# Reviewing a minibinder against an ArsR/SmtB family regulator

The binder covers a largely hydrophobic, mostly helical surface, edged with charged side chains, on a metalloregulator ArsR/SmtB family transcription factor from Pseudomonadota. Residues near the target's N-terminus combine with a stretch much later in the chain to form this surface.

Target sequence: MDRVVFFKCLADATRLRILNLLLCKGELCVCDLMTATQESQPKISRHLALLRTHQILLDERRGQWVYYRLNPDLPPWAELILAQLKPSQDALSTDDLARLDNTCSVNC

Starting minibinder, 66 residues: SEGFQLFLRLIVAAANAGDEEAYLEHRRDFKLFLNYRSEFPDEVFKIFEEMLEEMDKQFGPLHHNQ

Structure prediction before any mutation:
Amino acid sequence: MDRVVFFKCLADATRLRILNLLLCKGELCVCDLMTATQESQPKISRHLALLRTHQILLDERRGQWVYYRLNPDLPPWAELILAQLKPSQDALSTDDLARLDNTCSVNC
Amino acid sequence: SEGFQLFLRLIVAAANAGDEEAYLEHRRDFKLFLNYRSEFPDEVFKIFEEMLEEMDKQFGPLHHNQ
Repeated sequence: MDRVVFFKCLADATRLRILNLLLCKGELCVCDLMTATQESQPKISRHLALLRTHQILLDERRGQWVYYRLNPDLPPWAELILAQLKPSQDALSTDDLARLDNTCSVNC
Repeated sequence: SEGFQLFLRLIVAAANAGDEEAYLEHRRDFKLFLNYRSEFPDEVFKIFEEMLEEMDKQFGPLHHNQ
């Protein structure tokens, strides 16, 4: 994976929120991500498509739903960067997780 | 990590726009930030330096005689 392409994929506030949510939860659907971030479906889907195209995320269909997760085959250097960028206790990360935990585990 | 994410977004935005003056300013500020406030392991700094070297190439060799 090209390092510049990887960092360009990380250089967006919404994409970083998506990645943090997936780091915390393992896998989520579009509905979960919309609820957590309060962003529109077209915006979330566009960011997910970008991250999938560059192999940062994998998708899986389970019935009528598509679930996303971090690619387990990412190079060790990319995994190290994601671990360093994970905001453990910042206000945005905490708010996103709280919205998700309160409302949306079953509606995807 | 918020400061780091801001510098990353600024430097990438300047590079995507082809704005060499903004890119060089943000590149300098990012390197200063890494030296003073970063808690990253040495491998992470090396990864960032390699990324910057690759991004520098889009402005051509004549623009990077610093």

All structures and binding outcomes described here are computed, and none is measured.

At the start, the binder's first helix lies against target Phe7, Lys8, Ala11 and Leu16. Its third helix covers target Val4, Phe7, Trp77, Leu80, Ile81 and Gln84, and binder Glu50 forms a salt bridge with target Arg3. Each round makes substitutions in the best design so far and is judged against it.

## Round 1: F4H and E43Q

F4H in the first helix and E43Q in the third are together predicted to be deleterious. Binder Phe4 has no consistent target contact beforehand, while Glu43 rests on target Leu80. The variant cannot be placed reliably, so neither substitution can be singled out. The starting design is kept.

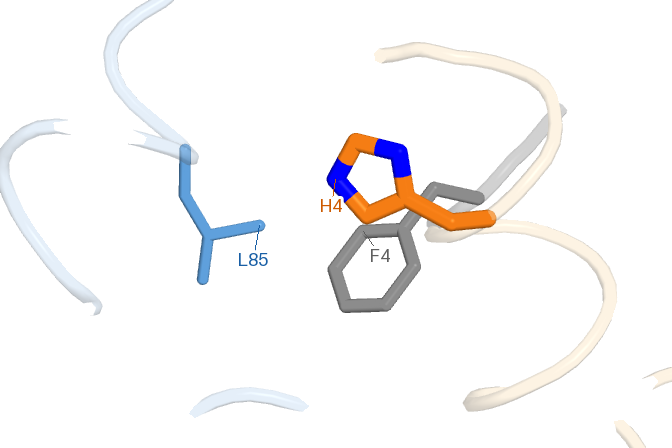
F4H near target Leu85, with the variant laid onto the earlier pose; in the close-ups, old side chains are gray, new ones orange and target residues blue. Here and below, any dashes link polar atoms that lie close in one sampled model; a bond that most other predictions lack is treated as absent in the text.

## Round 2: D19S

With the loop substitution D19S, predicted affinity increases greatly. Neither aspartate nor serine makes lasting contact with the target, so local contacts do not explain the gain.

The binder does shift, however. Its Phe7 now meets target Ile81 and Gln84, and its Phe4 meets target Asp90. Binder Gln5, Leu8 and Val12 lose their contacts with target Leu16, Phe7 and Lys8, respectively. Removing the charge may indirectly favor this arrangement. D19S is carried forward.

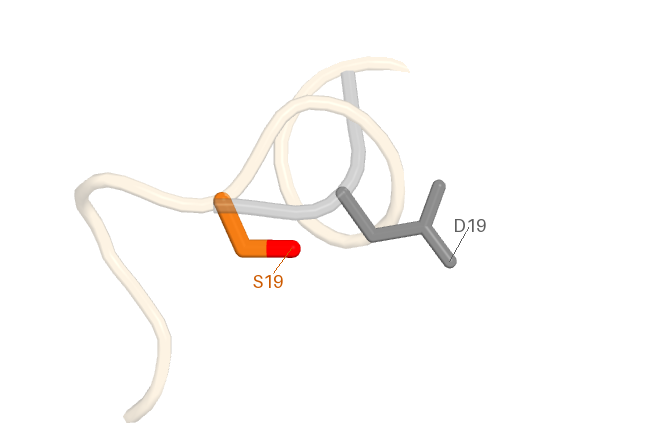
D19S, with the old binder laid onto the new pose and no target residue near enough to draw.

## Round 3: F7T and F40N

Combining F7T in the first helix with F40N in a loop is far inferior by the score. Binder Phe7 lies against target Ile81 and Gln84, and binder Phe40 also covers Gln84. With both rings replaced by small polar groups, no dependable pose emerges. Lost packing surface is a likely cause, though the share of each substitution is unknown.

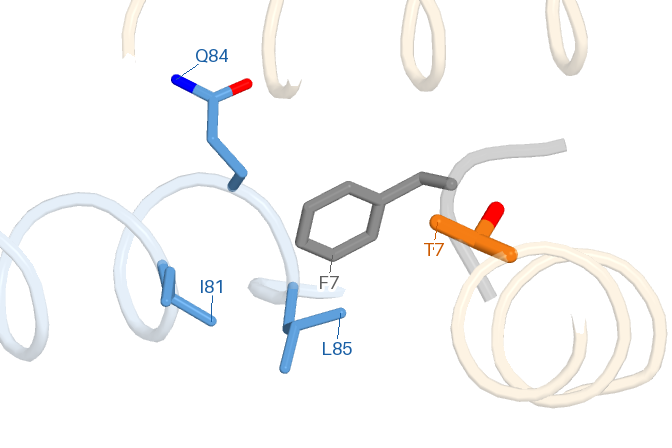
F7T with target Ile81, Gln84 and Leu85.

## Round 4: F40Y and P41R

Predicted affinity decreases sharply with the adjacent loop substitutions F40Y and P41R. Beforehand, binder Phe40 touches target Gln84, and Pro41 touches Leu80 and Gln84. Afterwards the binder's position is uncertain. Tyrosine only adds a hydroxyl, whereas arginine replaces a compact, backbone-constraining ring with a long charged chain. P41R is the more drastic change, but this round does not isolate it.

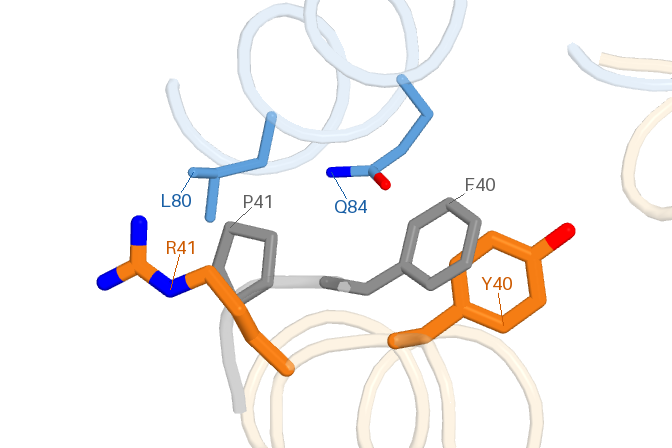
P41R and F40Y beside target Leu80 and Gln84.

## Round 5: A14E and M51L

A14E in the first helix, paired with M51L in the third, is predicted to be strongly deleterious. Both binder positions still touch target Phe7, and Leu51 keeps methionine's contact with target Arg3. Elsewhere, binder Ala15 loses its backbone hydrogen bond to target Lys8, and binder Ile47 loses contact with target Phe7. A carboxylate beside that ring, or a branched replacement for flexible methionine, could disturb the close fit.

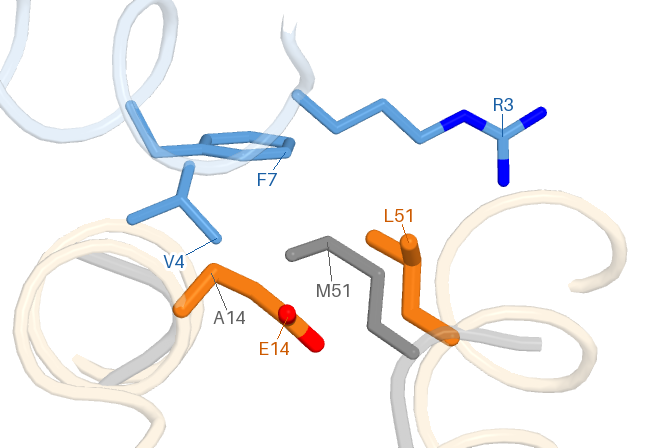
M51L and A14E with target Arg3, Val4 and Phe7.

## Round 6: F48Y

F48Y, in the third helix, is inferior by the score. Binder Phe48 contacts both target Phe7 and Ile81; tyrosine keeps only the former. Binder Ile11 picks up target Ala11, which evidently does not compensate. The site seems too nonpolar or too snug for an added hydroxyl.

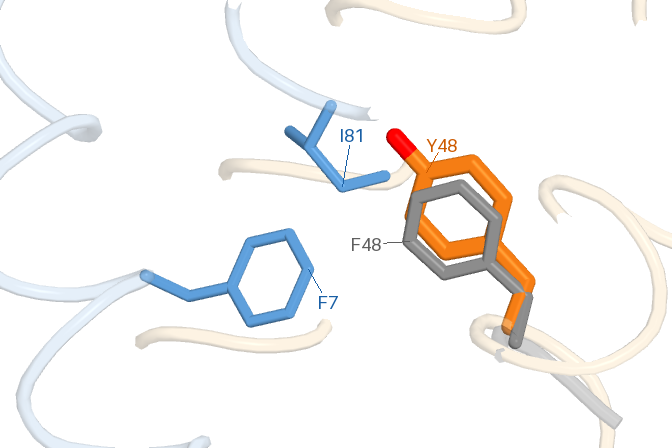
F48Y next to target Phe7 and Ile81.

## Round 7: I11Y and V44W

Making I11Y in the first helix and V44W in the third brings a large decrease in predicted affinity. Binder Ile11 sits against target Phe7 and Leu10, and binder Val44 against Leu80 and Gln84. The variant has no trustworthy placement. Either large ring might crowd a space that a smaller aliphatic side chain already fills.

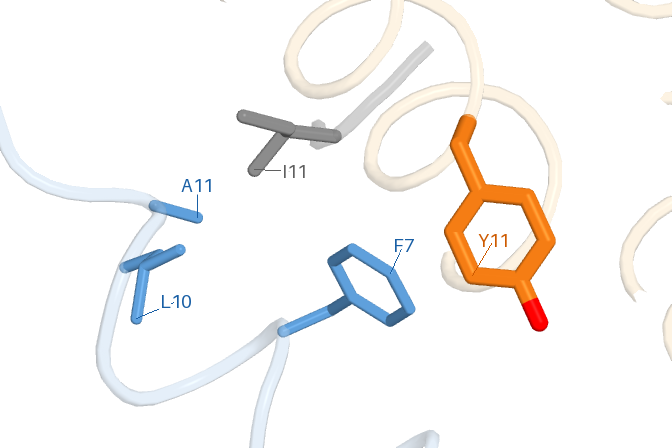
I11Y with target Phe7, Leu10 and Ala11, the variant laid onto the earlier pose.

## Round 8: E43Y

On its own, E43Y in the third helix is predicted to be highly deleterious. Binder Glu43 leans on target Leu80, and tyrosine might seem a natural partner for leucine, yet the complex no longer resolves into a reliable pose. The ring may be too bulky here, although the contacts cannot confirm that.

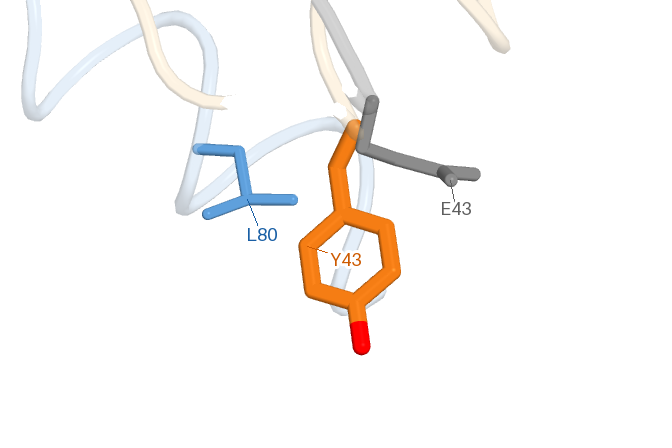
E43Y alongside target Leu80.

## Round 9: F4H and F40Y

The pair F4H and F40Y is superior by the score. Binder Phe4 touches target Leu85 and Asp90. Histidine gives up Asp90 but stays against Leu85 and hydrogen-bonds to its backbone. Binder Tyr40 retains target Gln84 and adds Lys86, while binder Phe7 also reaches Leu85.

Rings with polar groups plausibly suit this target loop, which offers exposed backbone and a charged side chain. Credit belongs to the pair, and both are carried forward. Each appeared in an inferior variant earlier, in rounds 1 and 4, so accompanying substitutions and the surrounding design matter.

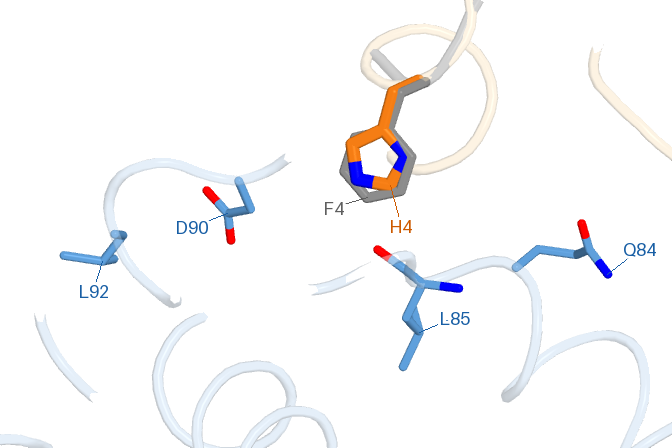
F4H with target Gln84, Leu85, Asp90 and Leu92.

## Round 10: I11D

Predicted affinity decreases steeply with I11D. Binder Ile11 nestles against target Phe7 and Leu10, whereas the aspartate variant finds no convincing pose. Burying a carboxylate costs it its water, and these nonpolar neighbors offer nothing in exchange. Together with round 7, this suggests that the position needs a moderately sized hydrophobic residue.

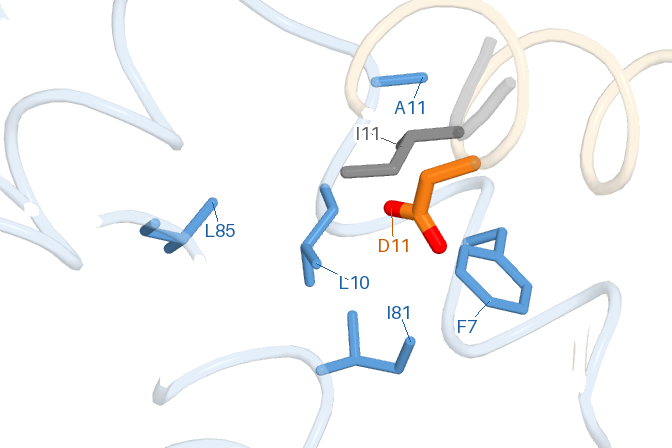
I11D among target Phe7, Leu10, Ala11, Ile81 and Leu85, with the variant laid onto the earlier pose.

## Round 11: F7Q and V44I

The variant with F7Q and V44I is markedly inferior by the score. Where binder Phe7 spans target Ile81, Gln84 and Leu85, glutamine only grazes Gln84. Binder Ile44 adds target Ile81 to valine's contacts with Leu80 and Gln84, and binder Leu8 and Ile11 reach Leu85.

Against these gains, binder His4 and Ala15 lose their hydrogen bonds, and binder Ile47 leaves target Phe7. Losing the ring is the likelier problem, but V44I is not tested alone.

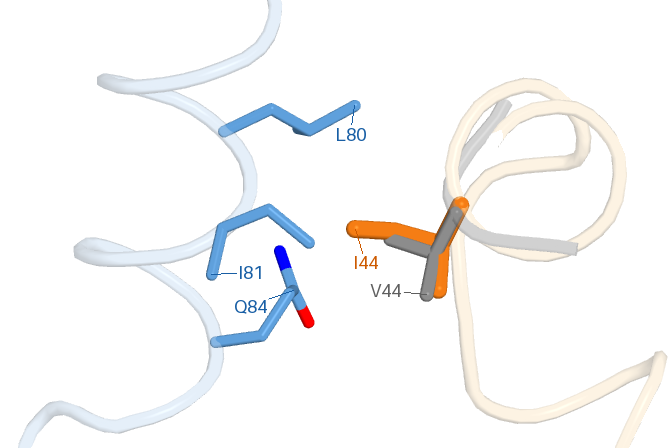
V44I with target Leu80, Ile81 and Gln84.

## Round 12: F7Y and F48A

F7Y together with F48A is predicted to be severely deleterious. Both binder phenylalanines touch target Ile81, with Phe7 also covering target Gln84 and Leu85, and Phe48 covering target Phe7. The variant's binding mode is unresolved. Alanine probably leaves a cavity, and tyrosine may bring a hydroxyl into nonpolar surroundings; either could account for the result.

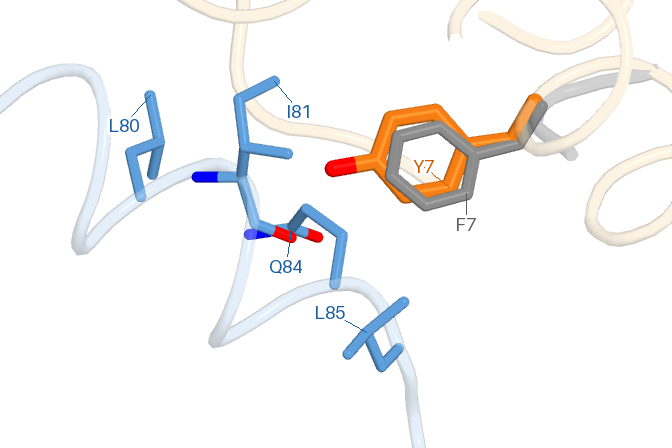
F7Y near target Leu80, Ile81, Gln84 and Leu85, with the variant laid onto the earlier pose.

## Round 13: A17Q and I47M

Predicted affinity decreases with A17Q in a loop and I47M in the third helix. Binder Gln17 makes fuller contact with target Val4 than alanine does, and Met47 keeps isoleucine's contacts with target Phe7, Trp77 and Ile81. However, binder Ala15 loses its bond to target Lys8, and binder Phe48 parts from Ile81. The longer side chains may nudge their neighbors out of place.

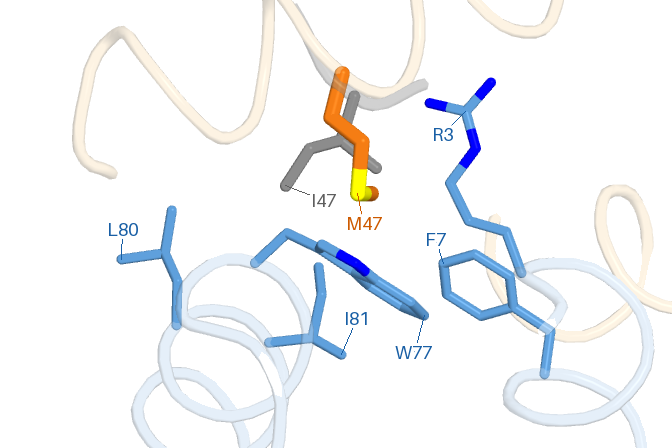
I47M amid target Arg3, Phe7, Trp77, Leu80 and Ile81.

## Round 14: V12I and E50L

By the score, V12I in the first helix with E50L in the third is inferior. Binder position 12 only brushes target Ala11 with either side chain. Leucine at binder position 50 cannot form glutamate's salt bridge and scarcely reaches target Arg3. Binder His4 also loses its hydrogen bond to target Leu85, and binder Phe7 its contact there. The missing charge pair is a plausible cause, though V12I may contribute.

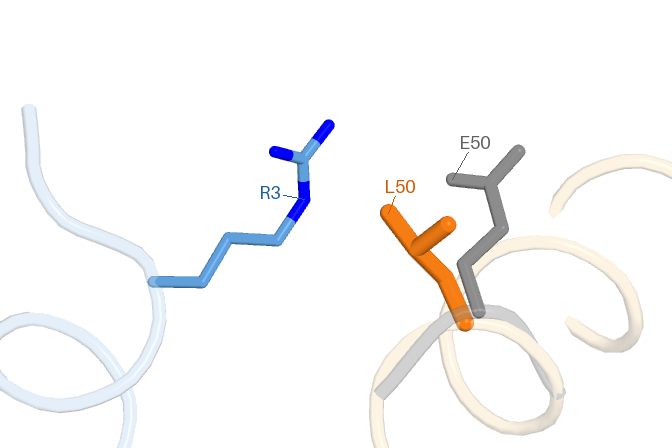
E50L opposite target Arg3.

## Round 15: E43N and P61A

E43N and P61A, both in the third helix, are predicted to be beneficial. Binder Asn43 makes less contact with target Leu80 than glutamate does, position 61 has no persistent target contact before or after, and binder His4 gains target Gln89.

These contacts explain little. Alanine may steady the helix better than proline, and a short neutral residue may sit more easily at position 43, where the longer glutamine and tyrosine appeared in inferior variants. Both substitutions are carried forward, their effects unseparated.

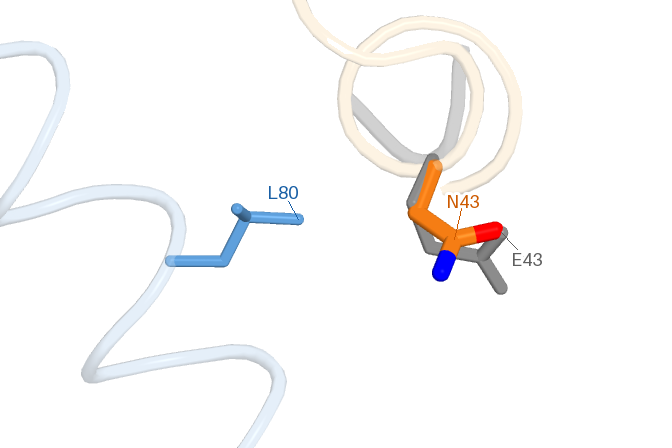
E43N beside target Leu80.

## Round 16: N43K and F48E

A large decrease in predicted affinity follows N43K and F48E. Binder Asn43 only skims target Leu80, but binder Phe48 is seated against target Phe7 and Ile81. With both positions charged, the model cannot settle on a pose. Glutamate in that hydrophobic site is the more obvious liability, while lysine's part is unknown.

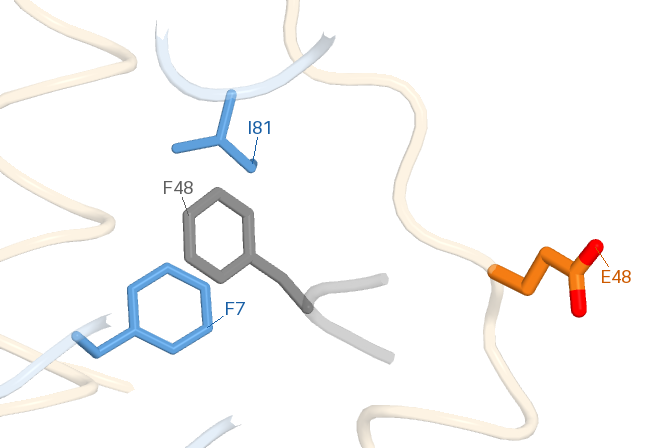
F48E with target Phe7 and Ile81, the variant laid onto the earlier pose.

## Round 17: V12P and A14T

The first-helix substitutions V12P and A14T are far inferior by the score. Their own contacts persist: binder position 12 lightly touches target Ala11, and position 14 rests on target Phe7. Binder Met51 gains target Val4, but Ser1 loses a hydrogen bond to target Gln89, His4 loses contact with Gln89, and Ala15 loses its bond to target Lys8. Proline lacks a backbone NH and threonine is a weak helix former, so distortion could explain losses at both ends of the helix.

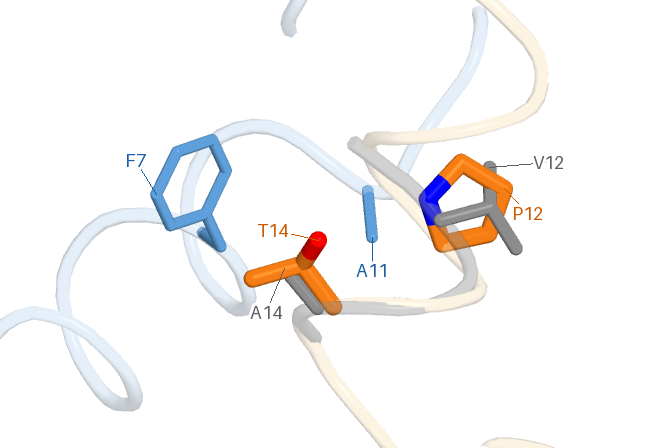
A14T and V12P with target Phe7 and Ala11.

## Round 18: F48R

F48R is predicted to be very deleterious. Arginine replaces the binder ring that lies against target Phe7 and Ile81, and no credible pose remains. Every variant with tyrosine, alanine, glutamate or arginine here is inferior, suggesting that this position needs both bulk and an entirely nonpolar side chain.

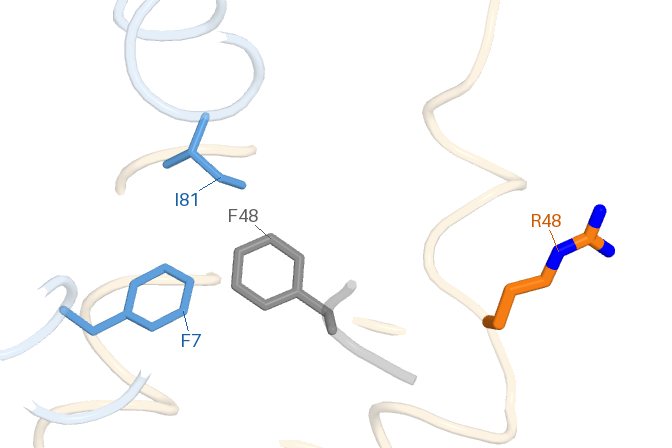
F48R near target Phe7 and Ile81, with the variant laid onto the earlier pose.

## The resulting design

The best design overall comes from round 15 and carries F4H, D19S, F40Y, E43N and P61A. It is far superior to the start by the score, and its interface is predicted with confidence.

Final sequence: SEGHQLFLRLIVAAANAGSEEAYLEHRRDFKLFLNYRSEYPDNVFKIFEEMLEEMDKQFGALHHNQ

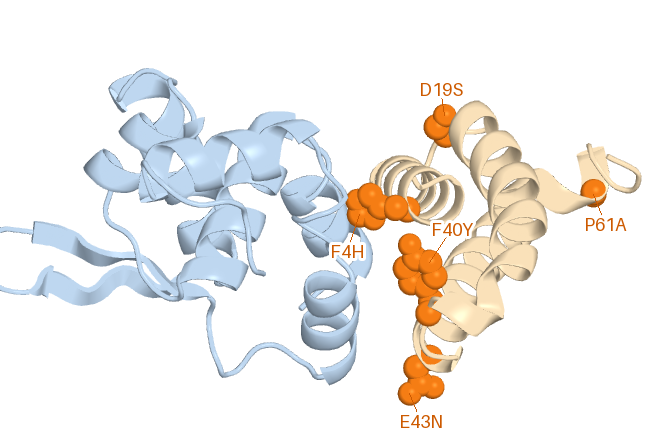
The final complex, with the target pale blue, the binder pale orange and side chains that differ from the start as orange spheres.

## What this target wants from a binder

The predictions favor a close-fitting hydrophobic center around target Phe7 and Ile81. Binder Phe48 and Ile11 have the most direct support, since substitutions at each are deleterious on their own. Paired substitutions also argue for keeping binder Phe7 against target Ile81, Gln84 and Leu85. Binder Ile47 and Met51 complete the cover over target Phe7, while compact Pro41 and Val44 fit against Leu80 and Gln84.

At the rim, the predictions favor polar partners: binder Glu50 for target Arg3, Ser1 and His4 near target Gln89, and Tyr40 along target Gln84 and Lys86. Small alanines at binder positions 14 and 15 appear to let the first helix approach closely enough for the backbone hydrogen bond to target Lys8, which several inferior variants lose. Binder Ser19 is favored despite having no steady contact, as is the combination of Asn43 and Ala61.

The predictions disfavor charges in the hydrophobic center, even a hydroxyl on binder Phe48, and tyrosine at position 43. Less certainly, they disfavor large rings at binder positions 11 and 44 and helix-disrupting residues in the first helix. An added contact is of doubtful value when it comes at the expense of existing packing or hydrogen bonds.